# Designing a minibinder for DNA polymerase III subunit psi

The target is bacterial DNA polymerase III subunit psi.

Target sequence: MLTPEIKTNLILKEIGIKRYSLRTNSDQSLQKKLHLYQKGNILALLENPFRDFNDQYKDLLRAIISSTNLDKGKEINKTITYCSNNELVEEIKDFEKLKLIIFFGKNSFEYNLDCPFIKAPSLNNLANDKNLKKNLWLDIKQNLKID

Starting binder sequence: DPDVNYTPRQVEMILFLYSMLIMRLKRAIRKTKSKKLKKRLEEELSEAQFQKAVYFFLFAPPVNQ

This is the structural model for those sequences.
Amino acid sequence: MLTPEIKTNLILKEIGIKRYSLRTNSDQSLQKKLHLYQKGNILALLENPFRDFNDQYKDLLRAIISSTNLDKGKEINKTITYCSNNELVEEIKDFEKLKLIIFFGKNSFEYNLDCPFIKAPSLNNLANDKNLKKNLWLDIKQNLKID
Amino acid sequence: DPDVNYTPRQVEMILFLYSMLIMRLKRAIRKTKSKKLKKRLEEELSEAQFQKAVYFFLFAPPVNQ
């Protein structure tokens, strides 16, 4: 005669297997990827890796960074995963000699950094709208205090 | 000036001229032996690259038609 405890243990094994799979999926869905591209003193935060851009978007991003006149130096590509804004801030702090950070795309980043930070439209939206380009260029000048 | 309206042909010409200037500056830097002149040429190259980047950023035609 099976006791209630033995029947309960059998049910929990089946539930445990399913819950393990669901927890694995939930853990993956809670993490976000961000692709960091540093050129000189500028850090670009990207929704897609720089190497995956078509030539037009690569050229646009290079032009945006070069328009700061702070693009001389090392070029670093890094992909990170993070769950919170605090983790993102810690990853950004590992980059040396930053003078400007630009996040391209939709974001909810809420923490201030010691380095100037710009929220910019996606590269796709920038490529298709001269007013967005003008606004970004003015934001860059203001944050870098270029007259 | 971001408010200036350049035609696509004007933008193409401006970008071409800066590209040619950049190429000539890079060639001159490779050929010069004077450390002082080389530094001056490198400053001119940086300025030309900066100006080309601003024109391309602000005025290059849209990716999608």
């Amino acid at each position: 005669m099976l006791t209630p405890e033995i029947k309960t243990n059998l049910i929990l094994k089946e539930i445990g297997i399913k819950r393990y799979s669901l927890r694995t999926n939930s853990d993956q869905s809670l993490q976000k990827k961000l692709h960091l591209y540093q050129k000189g003193n500028i850090l670009a935060l990207l929704e897609n890796p720089f190497r995956d851009f078509n030539d037009q978007y690569k050229d646009l991003l290079r032009a945006i960074i070069s328009s700061t006149n702070l693009d001389k130096g090392k070029e670093i590509n890094k992909t990170i995963t993070y769950c919170s804004n605090n983790e993102l801030v810690e990853e950004i702090k590992d980059f040396e000699k930053l003078k400007l950070i630009i996040f391209f795309g939709k974001n909810s980043f809420e923490y201030n950094l010691d380095c100037p930070f710009i929220k910019a439209p996606s590269l796709n939206n920038l490529a298709n709208d001269k007013n967005l380009k003008k606004n970004l260029w003015l934001d860059i000048k203001q944050n870098l205090k270029i007259d | 000036d971001p408010d200036v309206n350049y035609t696509p042909r004007q933008v193409e010409m401006i970008l071409f001229l800066y590209s040619m200037l950049i190429m000539r500056l890079k060639r001159a830097i490779r050929k010069t032996k004077s450390k002082k002149l080389k530094k001056r040429l490198e400053e001119e190259l940086s300025e030309a690259q900066f100006q080309k980047a601003v024109y391309f950023f602000l005025f290059a035609p849209p990716v999608n038609q």

All structures and binding outcomes here are computed predictions, and none has been tested by experiment.

## Step 1: F57Y

Is the F57Y variant expected to keep, gain or lose binding to the target? It is likely to lose a great deal.

In the starting design, Phe57 on the binder's second helix packs against the target's Ala63, Ile64, Lys133, Leu136 and Trp137, and forms a backbone hydrogen bond with Lys133. With tyrosine, the binder cannot be placed reliably. The added hydroxyl may lack both room and a polar partner in this largely hydrophobic pocket. The starting design remains the running best.

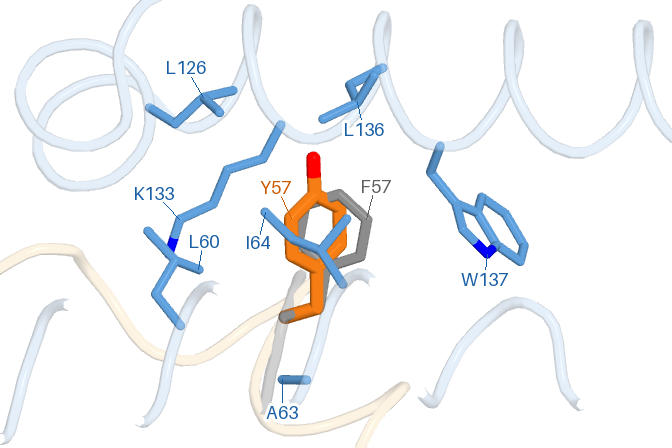
F57Y laid onto the earlier pose, with the old side chain gray, the new one orange, and target residues including Ile64, Leu136 and Trp137 blue. In every panel, a dashed line is a polar contact in that particular model; a bond that most other predictions lack is treated as absent in the text.

## Step 2: P62L

Is the P62L variant predicted to bind the target worse? Yes, worse.

Pro62, in the binder's C-terminal loop, only grazes the target's Ala127 and Asn128. The leucine variant has no dependable bound structure, and such light contacts do not explain the loss. A bulky, branched side chain may fit poorly here. The substitution is dropped.

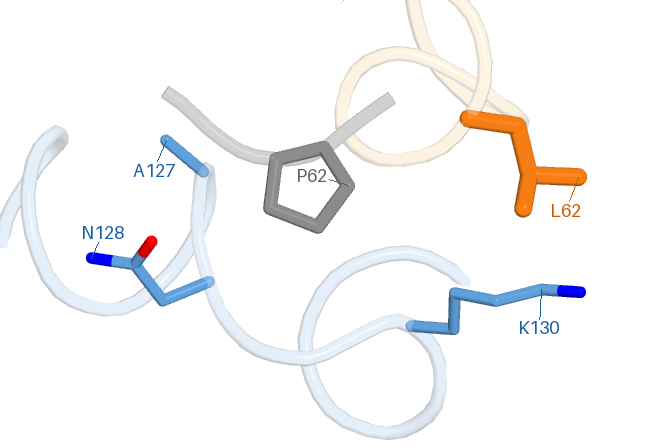
P62L laid onto the earlier pose, near the target's Ala127, Asn128 and Lys130.

## Step 3: S46Q, F57Y and V63T

Is the variant with S46Q, F57Y and V63T predicted to bind more strongly? No, it appears to bind far more weakly.

Besides altering Phe57, this step lengthens the binder's Ser46, which hydrogen-bonds to the target's Lys72, and adds polarity at the binder's Val63, which rests against the target's Gln56. The new arrangement is uncertain. F57Y alone gives a large predicted loss, so the other two substitutions cannot be judged. None is kept.

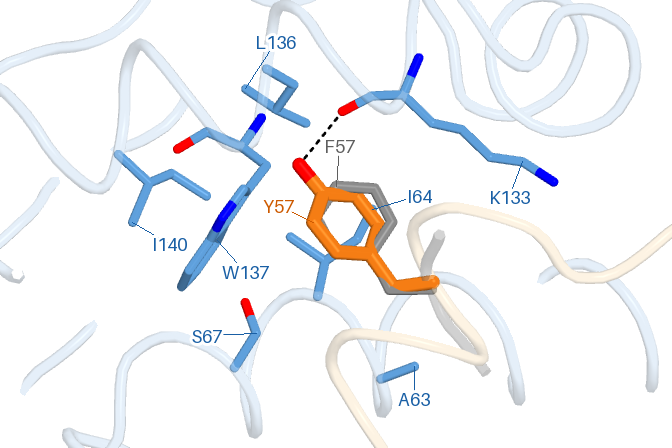
F57Y among target residues including Ala63, Ile64, Leu136 and Trp137.

## Step 4: P2I

Should we expect the P2I variant to keep, gain or lose binding? It is likely to keep it.

Pro2, in the binder's N-terminal loop, lies against the target's Lys134 and Trp137. Isoleucine preserves these contacts and also reaches the target's Leu138. Either nonpolar side chain seems able to cover this patch, and the extra reach brings no clear benefit, so proline stays.

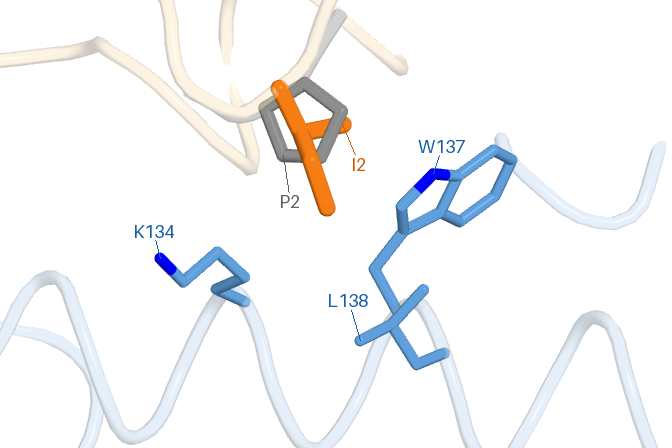
P2I beside the target's Lys134, Trp137 and Leu138.

## Step 5: L58F

Is the L58F variant expected to bind the target worse? Yes, much worse.

Leu58, on the binder's second helix, packs against the target's Trp137. An aromatic ring might seem a good partner for tryptophan, but phenylalanine leaves the binding mode unresolved. Its larger, rigid side chain probably crowds a space that suits leucine. The running best is unchanged.

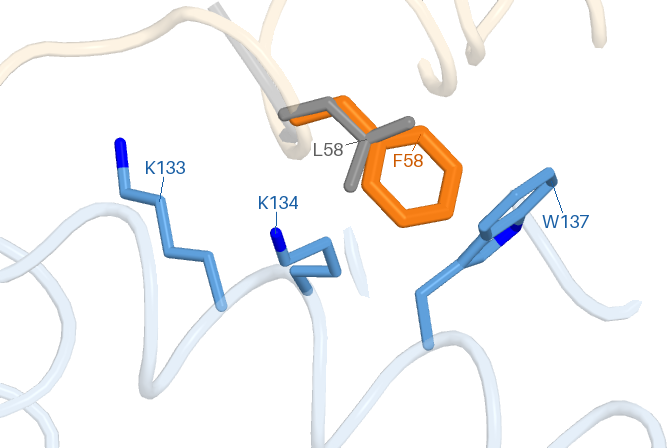
L58F laid onto the earlier pose, near the target's Lys133, Lys134 and Trp137.

## Step 6: V54K, F56R and V63Y

Do V54K, F56R and V63Y together strengthen predicted binding? No, the variant appears to bind more weakly.

The binder's Val54 contacts the target's Ser67 and Trp137, its Phe56 covers Asp59 and Ala63, and its Val63 meets Gln56. The substitutions put positive charges at two helical packing positions and a large ring in the loop. Arginine could in principle pair with the target's Asp59, but no trustworthy complex emerges. Lost hydrophobic packing is plausible, though no single substitution can be blamed. All three are discarded.

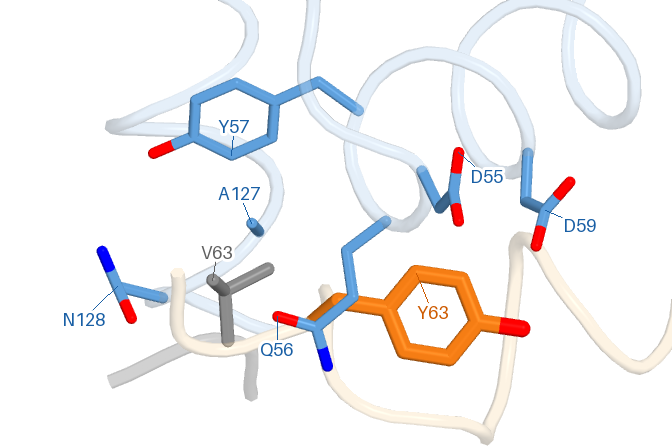
V63Y laid onto the earlier pose, near target residues including Gln56, Tyr57 and Ala127.

## Step 7: F57L

Will the F57L variant keep, gain or lose predicted binding? It is likely to lose binding.

Leucine keeps the binder's position 57 hydrophobic, yet its placement against the target is uncertain. The loss is milder than with tyrosine. Being nonpolar is apparently not enough: leucine is smaller than phenylalanine and offers no flat face to the pocket around the target's Ile64, Leu136 and Trp137. Phe57 stays.

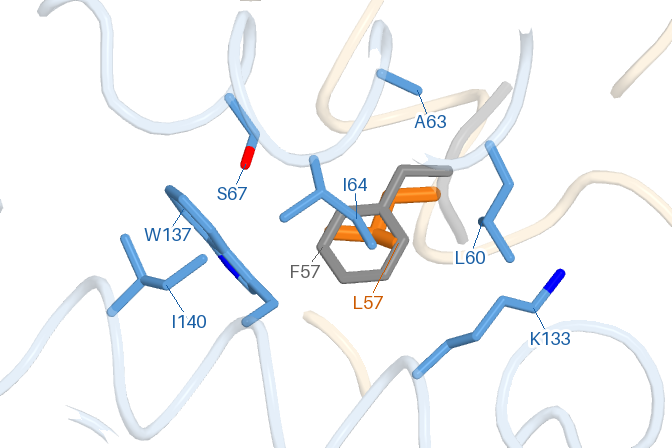
F57L among target residues including Leu60, Ile64, Trp137 and Ile140.

## Step 8: D3N

Is the D3N variant predicted to bind worse? No, about equally.

Asp3, in the binder's N-terminal loop, forms a salt bridge with the target's Lys134. Asparagine is similar in shape but uncharged, and only brushes that lysine. The salt bridge therefore seems to contribute little, as is common for charge pairs exposed to water. With nothing gained, Asp3 is retained.

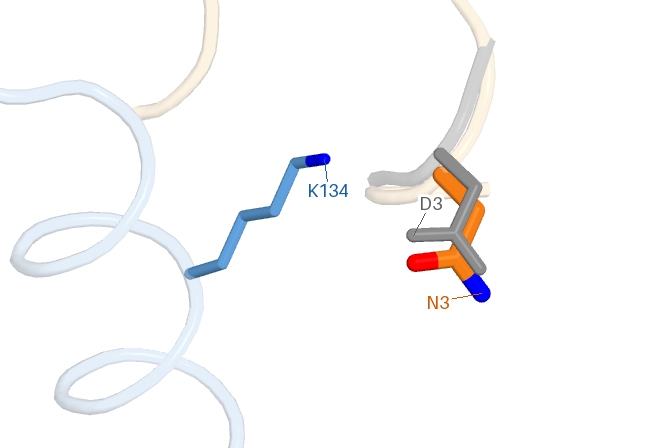
D3N beside the target's Lys134.

## Step 9: F57Q

Is the F57Q variant predicted to bind the target more strongly? No, it appears to bind much more weakly.

Glutamine replaces the binder's well-packed ring with a flexible chain ending in a polar amide, and no reliable bound structure results. Burying an amide is costly unless it finds hydrogen-bond partners, which the side chains of the target's Ile64 and Leu136 cannot supply. The substitution is set aside.

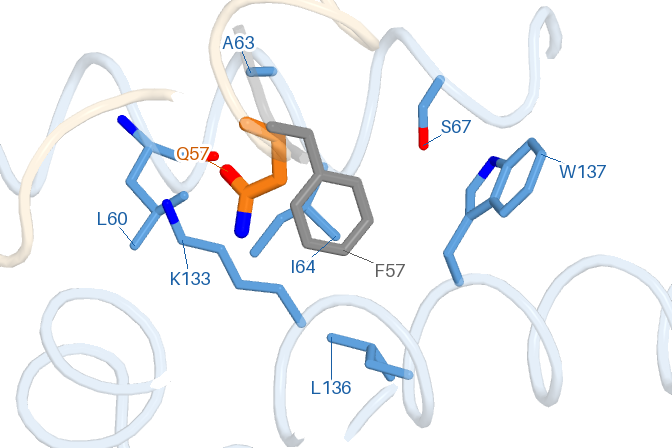
F57Q laid onto the earlier pose, among target residues including Ile64, Leu136 and Trp137.

## Step 10: P62M

Is the P62M variant expected to keep, gain or lose binding? It is likely to keep it.

Where the binder's Pro62 makes only glancing contact, methionine settles against the target's Gln56, Leu60 and Ala127. Meanwhile, the binder's Val63 loses its contact with Gln56, so the gain and loss may cancel. Methionine's unbranched, flexible chain could explain why it is tolerated where leucine is not. The starting design is still the running best.

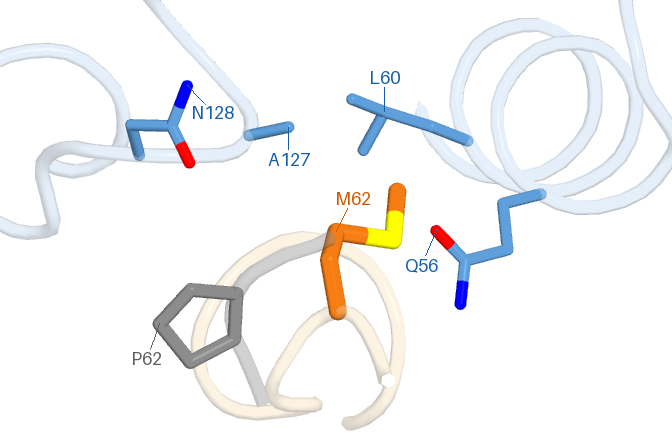
P62M beside the target's Gln56, Leu60, Ala127 and Asn128.

## Step 11: S46D, F57D and N64Y

Is the variant with S46D, F57D and N64Y predicted to bind worse? Yes, far worse.

Aspartate at the binder's position 46 could attract the target's Lys72, while the binder's Asn64 has no consistent contact to give up. Aspartate at position 57, however, trades the ring for a short, charged group at a hydrophobic site. That is the likeliest cause, although the substitutions are not separated and the new contacts are unknown. None is carried forward.

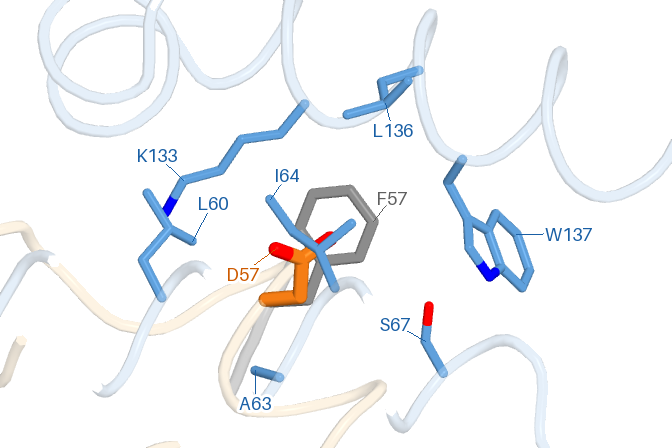
F57D laid onto the earlier pose, among target residues including Ile64, Lys133 and Trp137.

## Step 12: V63I

Is the V63I variant predicted to bind more strongly? Yes, it appears to bind more strongly.

Val63, in the binder's C-terminal loop, packs only against the target's Gln56. Isoleucine keeps that contact and extends to the target's Tyr57 and Ala127. It preserves valine's branching near the backbone while adding one carbon, which probably lets it cover more nonpolar surface without disturbing the loop. This variant becomes the running best.

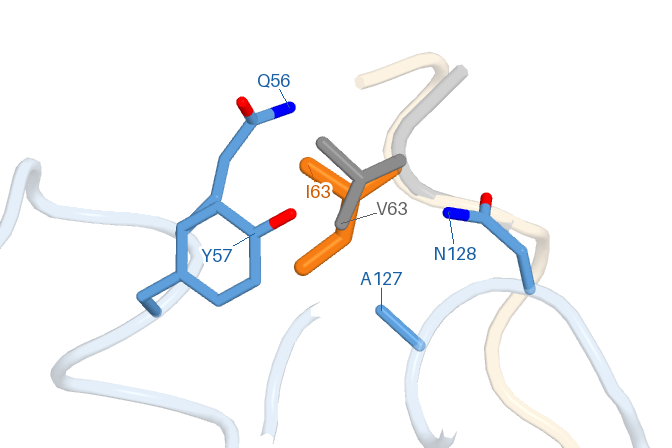
V63I beside the target's Gln56, Tyr57, Ala127 and Asn128.

## Step 13: F57M

Should the F57M variant keep, gain or lose binding in the prediction? It is likely to lose heavily against the running best.

Methionine still reaches the target's Ile64, Leu136 and Trp137, but gives up the packing against Ala63 and Lys133 and the backbone hydrogen bond to Lys133. A new contact between the binder's Leu58 and the target's Lys134 does not compensate. The pattern suggests that the phenyl ring both fills the pocket and positions the backbone. Phe57 is retained.

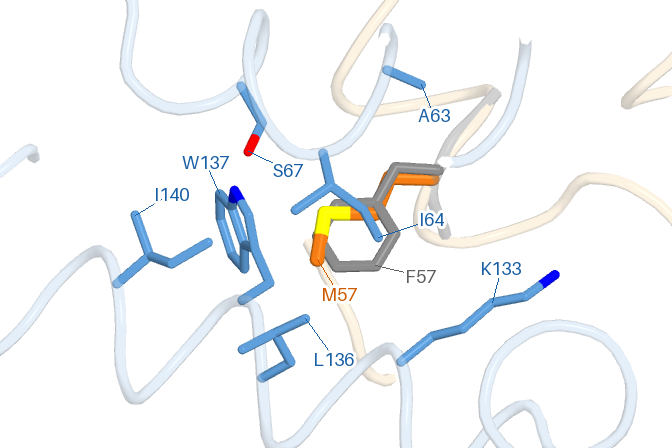
F57M among target residues including Ile64, Lys133, Leu136 and Trp137.

## Step 14: A53V

Is the A53V variant expected to bind the target worse? Yes, considerably worse.

Ala53, on the binder's second helix, sits against Ala63 and Ser66 on a target helix. With valine, the position of the binder becomes uncertain. Small residues let helices approach closely, so two extra methyl groups probably wedge them apart. Valine is also less favorable in a helix. The substitution is dropped.

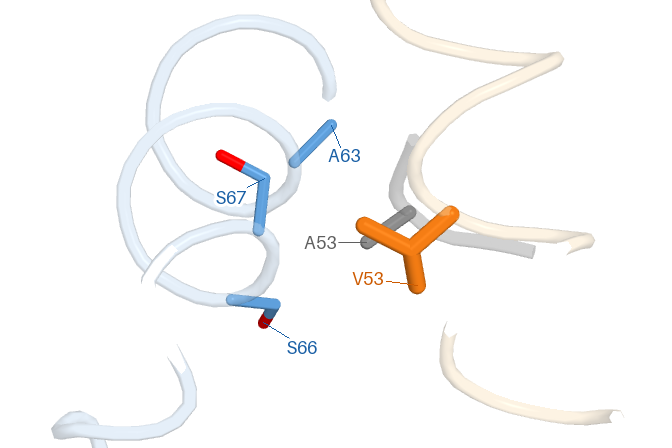
A53V beside the target's Ala63, Ser66 and Ser67.

## Step 15: F57S, P62A and N64Q

Do F57S, P62A and N64Q together strengthen predicted binding? No, the variant appears far weaker.

In the running best, the binder's Phe57 occupies its pocket, Pro62 skims the target's Ala127 and Asn128, and Asn64 forms a backbone hydrogen bond with Asn128. The variant yields no dependable complex. Serine would leave most of the pocket empty, which fits the other losses at position 57, but the loop substitutions may also contribute. All three are discarded.

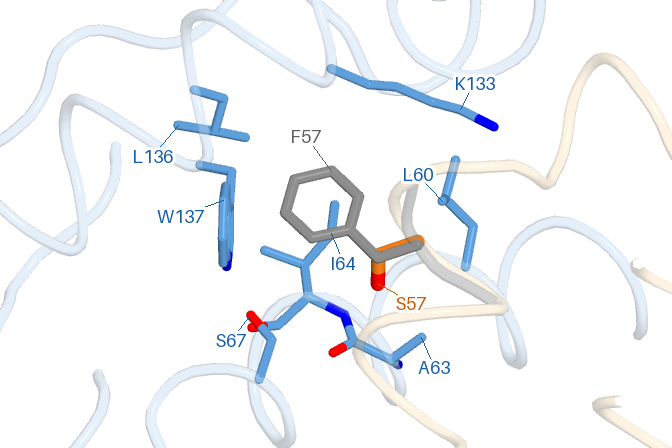
F57S laid onto the earlier pose, among target residues including Ile64, Leu136 and Trp137.

## Step 16: Q65N

Is the Q65N variant expected to keep, gain or lose binding? It is likely to keep it.

Gln65, the binder's C-terminal residue, lies just within reach of the target's Tyr57 and Asn124. The shorter asparagine makes no lasting contact. So marginal an interaction apparently costs little to remove, and the running best keeps Gln65.

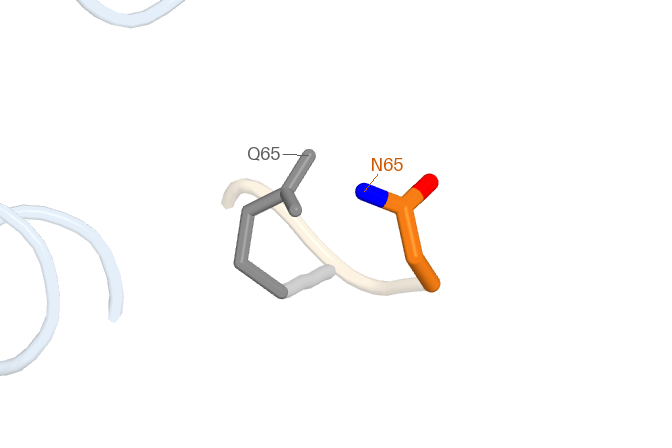
Q65N with the old binder laid onto the new pose and no target residue close enough to draw.

## Step 17: F50A

Is the F50A variant predicted to bind the target worse? No, far better.

Phe50, on the binder's second helix, packs against the target's Ser67 and Asn69. Alanine keeps only the Asn69 contact, while the binder's Ala53 now reaches Ser67. These small, polar target residues offer little to a large hydrophobic ring, and removing it may let the helix settle closer. A contact, then, is not necessarily a useful one. F50A joins V63I in the running best.

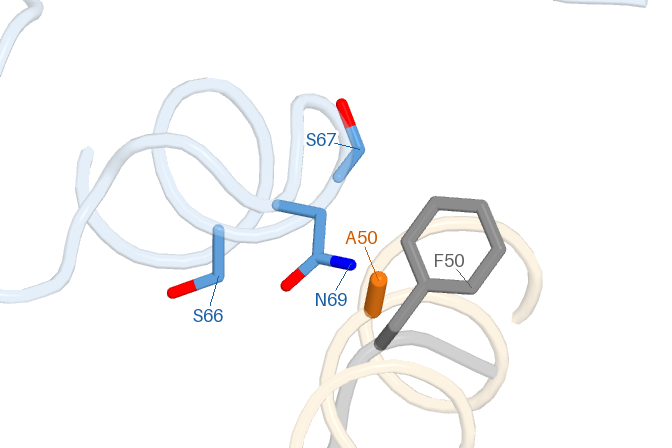
F50A beside the target's Ser66, Ser67 and Asn69.

## Step 18: V4A, S46G and Y55F

Is the variant with V4A, S46G and Y55F predicted to bind more strongly? Yes, it appears to bind more strongly.

In the binder's N-terminal loop, Val4 hardly meets the target's Lys130, whereas Ala4 forms a backbone hydrogen bond with it. The binder's Ser46 by now only grazes the target's Asn69 and Lys72, and glycine keeps just the faint Asn69 contact. Neither tyrosine nor phenylalanine at the binder's position 55 holds a stable contact with the target. The new hydrogen bond may help, but the gain cannot be assigned to one substitution. All three enter the running best.

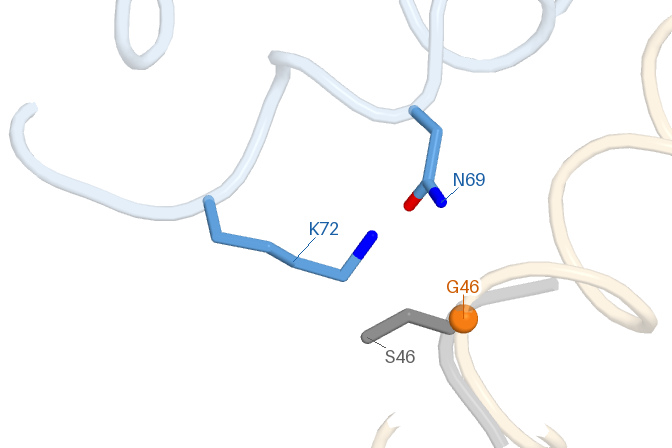
S46G near the target's Asn69 and Lys72.

## The resulting design

The best design overall carries V4A, S46G, F50A, Y55F and V63I. It is predicted to bind far better than the starting design, and its interface is modelled with confidence.

Final binder sequence: DPDANYTPRQVEMILFLYSMLIMRLKRAIRKTKSKKLKKRLEEELGEAQAQKAVFFFLFAPPINQ

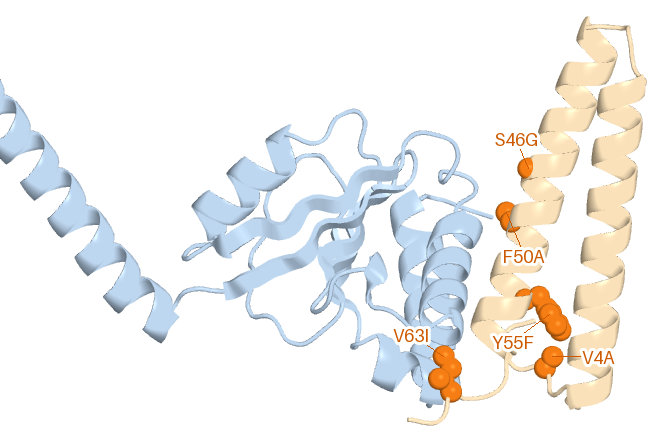
The whole final complex, with the target pale blue, the binder pale orange and the side chains that differ from the start as orange spheres.

## What this target wants from a binder

The predictions favor a helix anchored by phenylalanine at the binder's position 57, packed against the target's Ile64, Lys133, Leu136 and Trp137. Every replacement tried alone, whether aromatic, aliphatic or polar, lowers predicted binding. Around this anchor, the binder's Val54 and Leu58 cover the target's Trp137, and its Phe56 covers Asp59 and Ala63. Leucine is preferred to phenylalanine at position 58. The evidence against positive charge at positions 54 and 56 is weaker, since it comes from one combined variant.

Along the target's stretch from Ala63 to Asn69, the predictions favor small side chains: alanine at the binder's positions 50 and 53. Added bulk there is best avoided.

In the binder's loops, the predictions favor isoleucine at position 63, reaching the target's Gln56, Tyr57 and Ala127, and disfavor leucine at position 62. The final model also has backbone hydrogen bonds from the binder's Ala4, Ala60 and Ile63 to the target's Lys130, Lys133 and Asn128, respectively, although Ala4 is supported only together with Gly46 and Phe55. The binder's positions 2, 3 and 65 tolerate the substitutions tried, so predicted binding seems to depend mainly on the close fit of the helix and of the loop that follows it.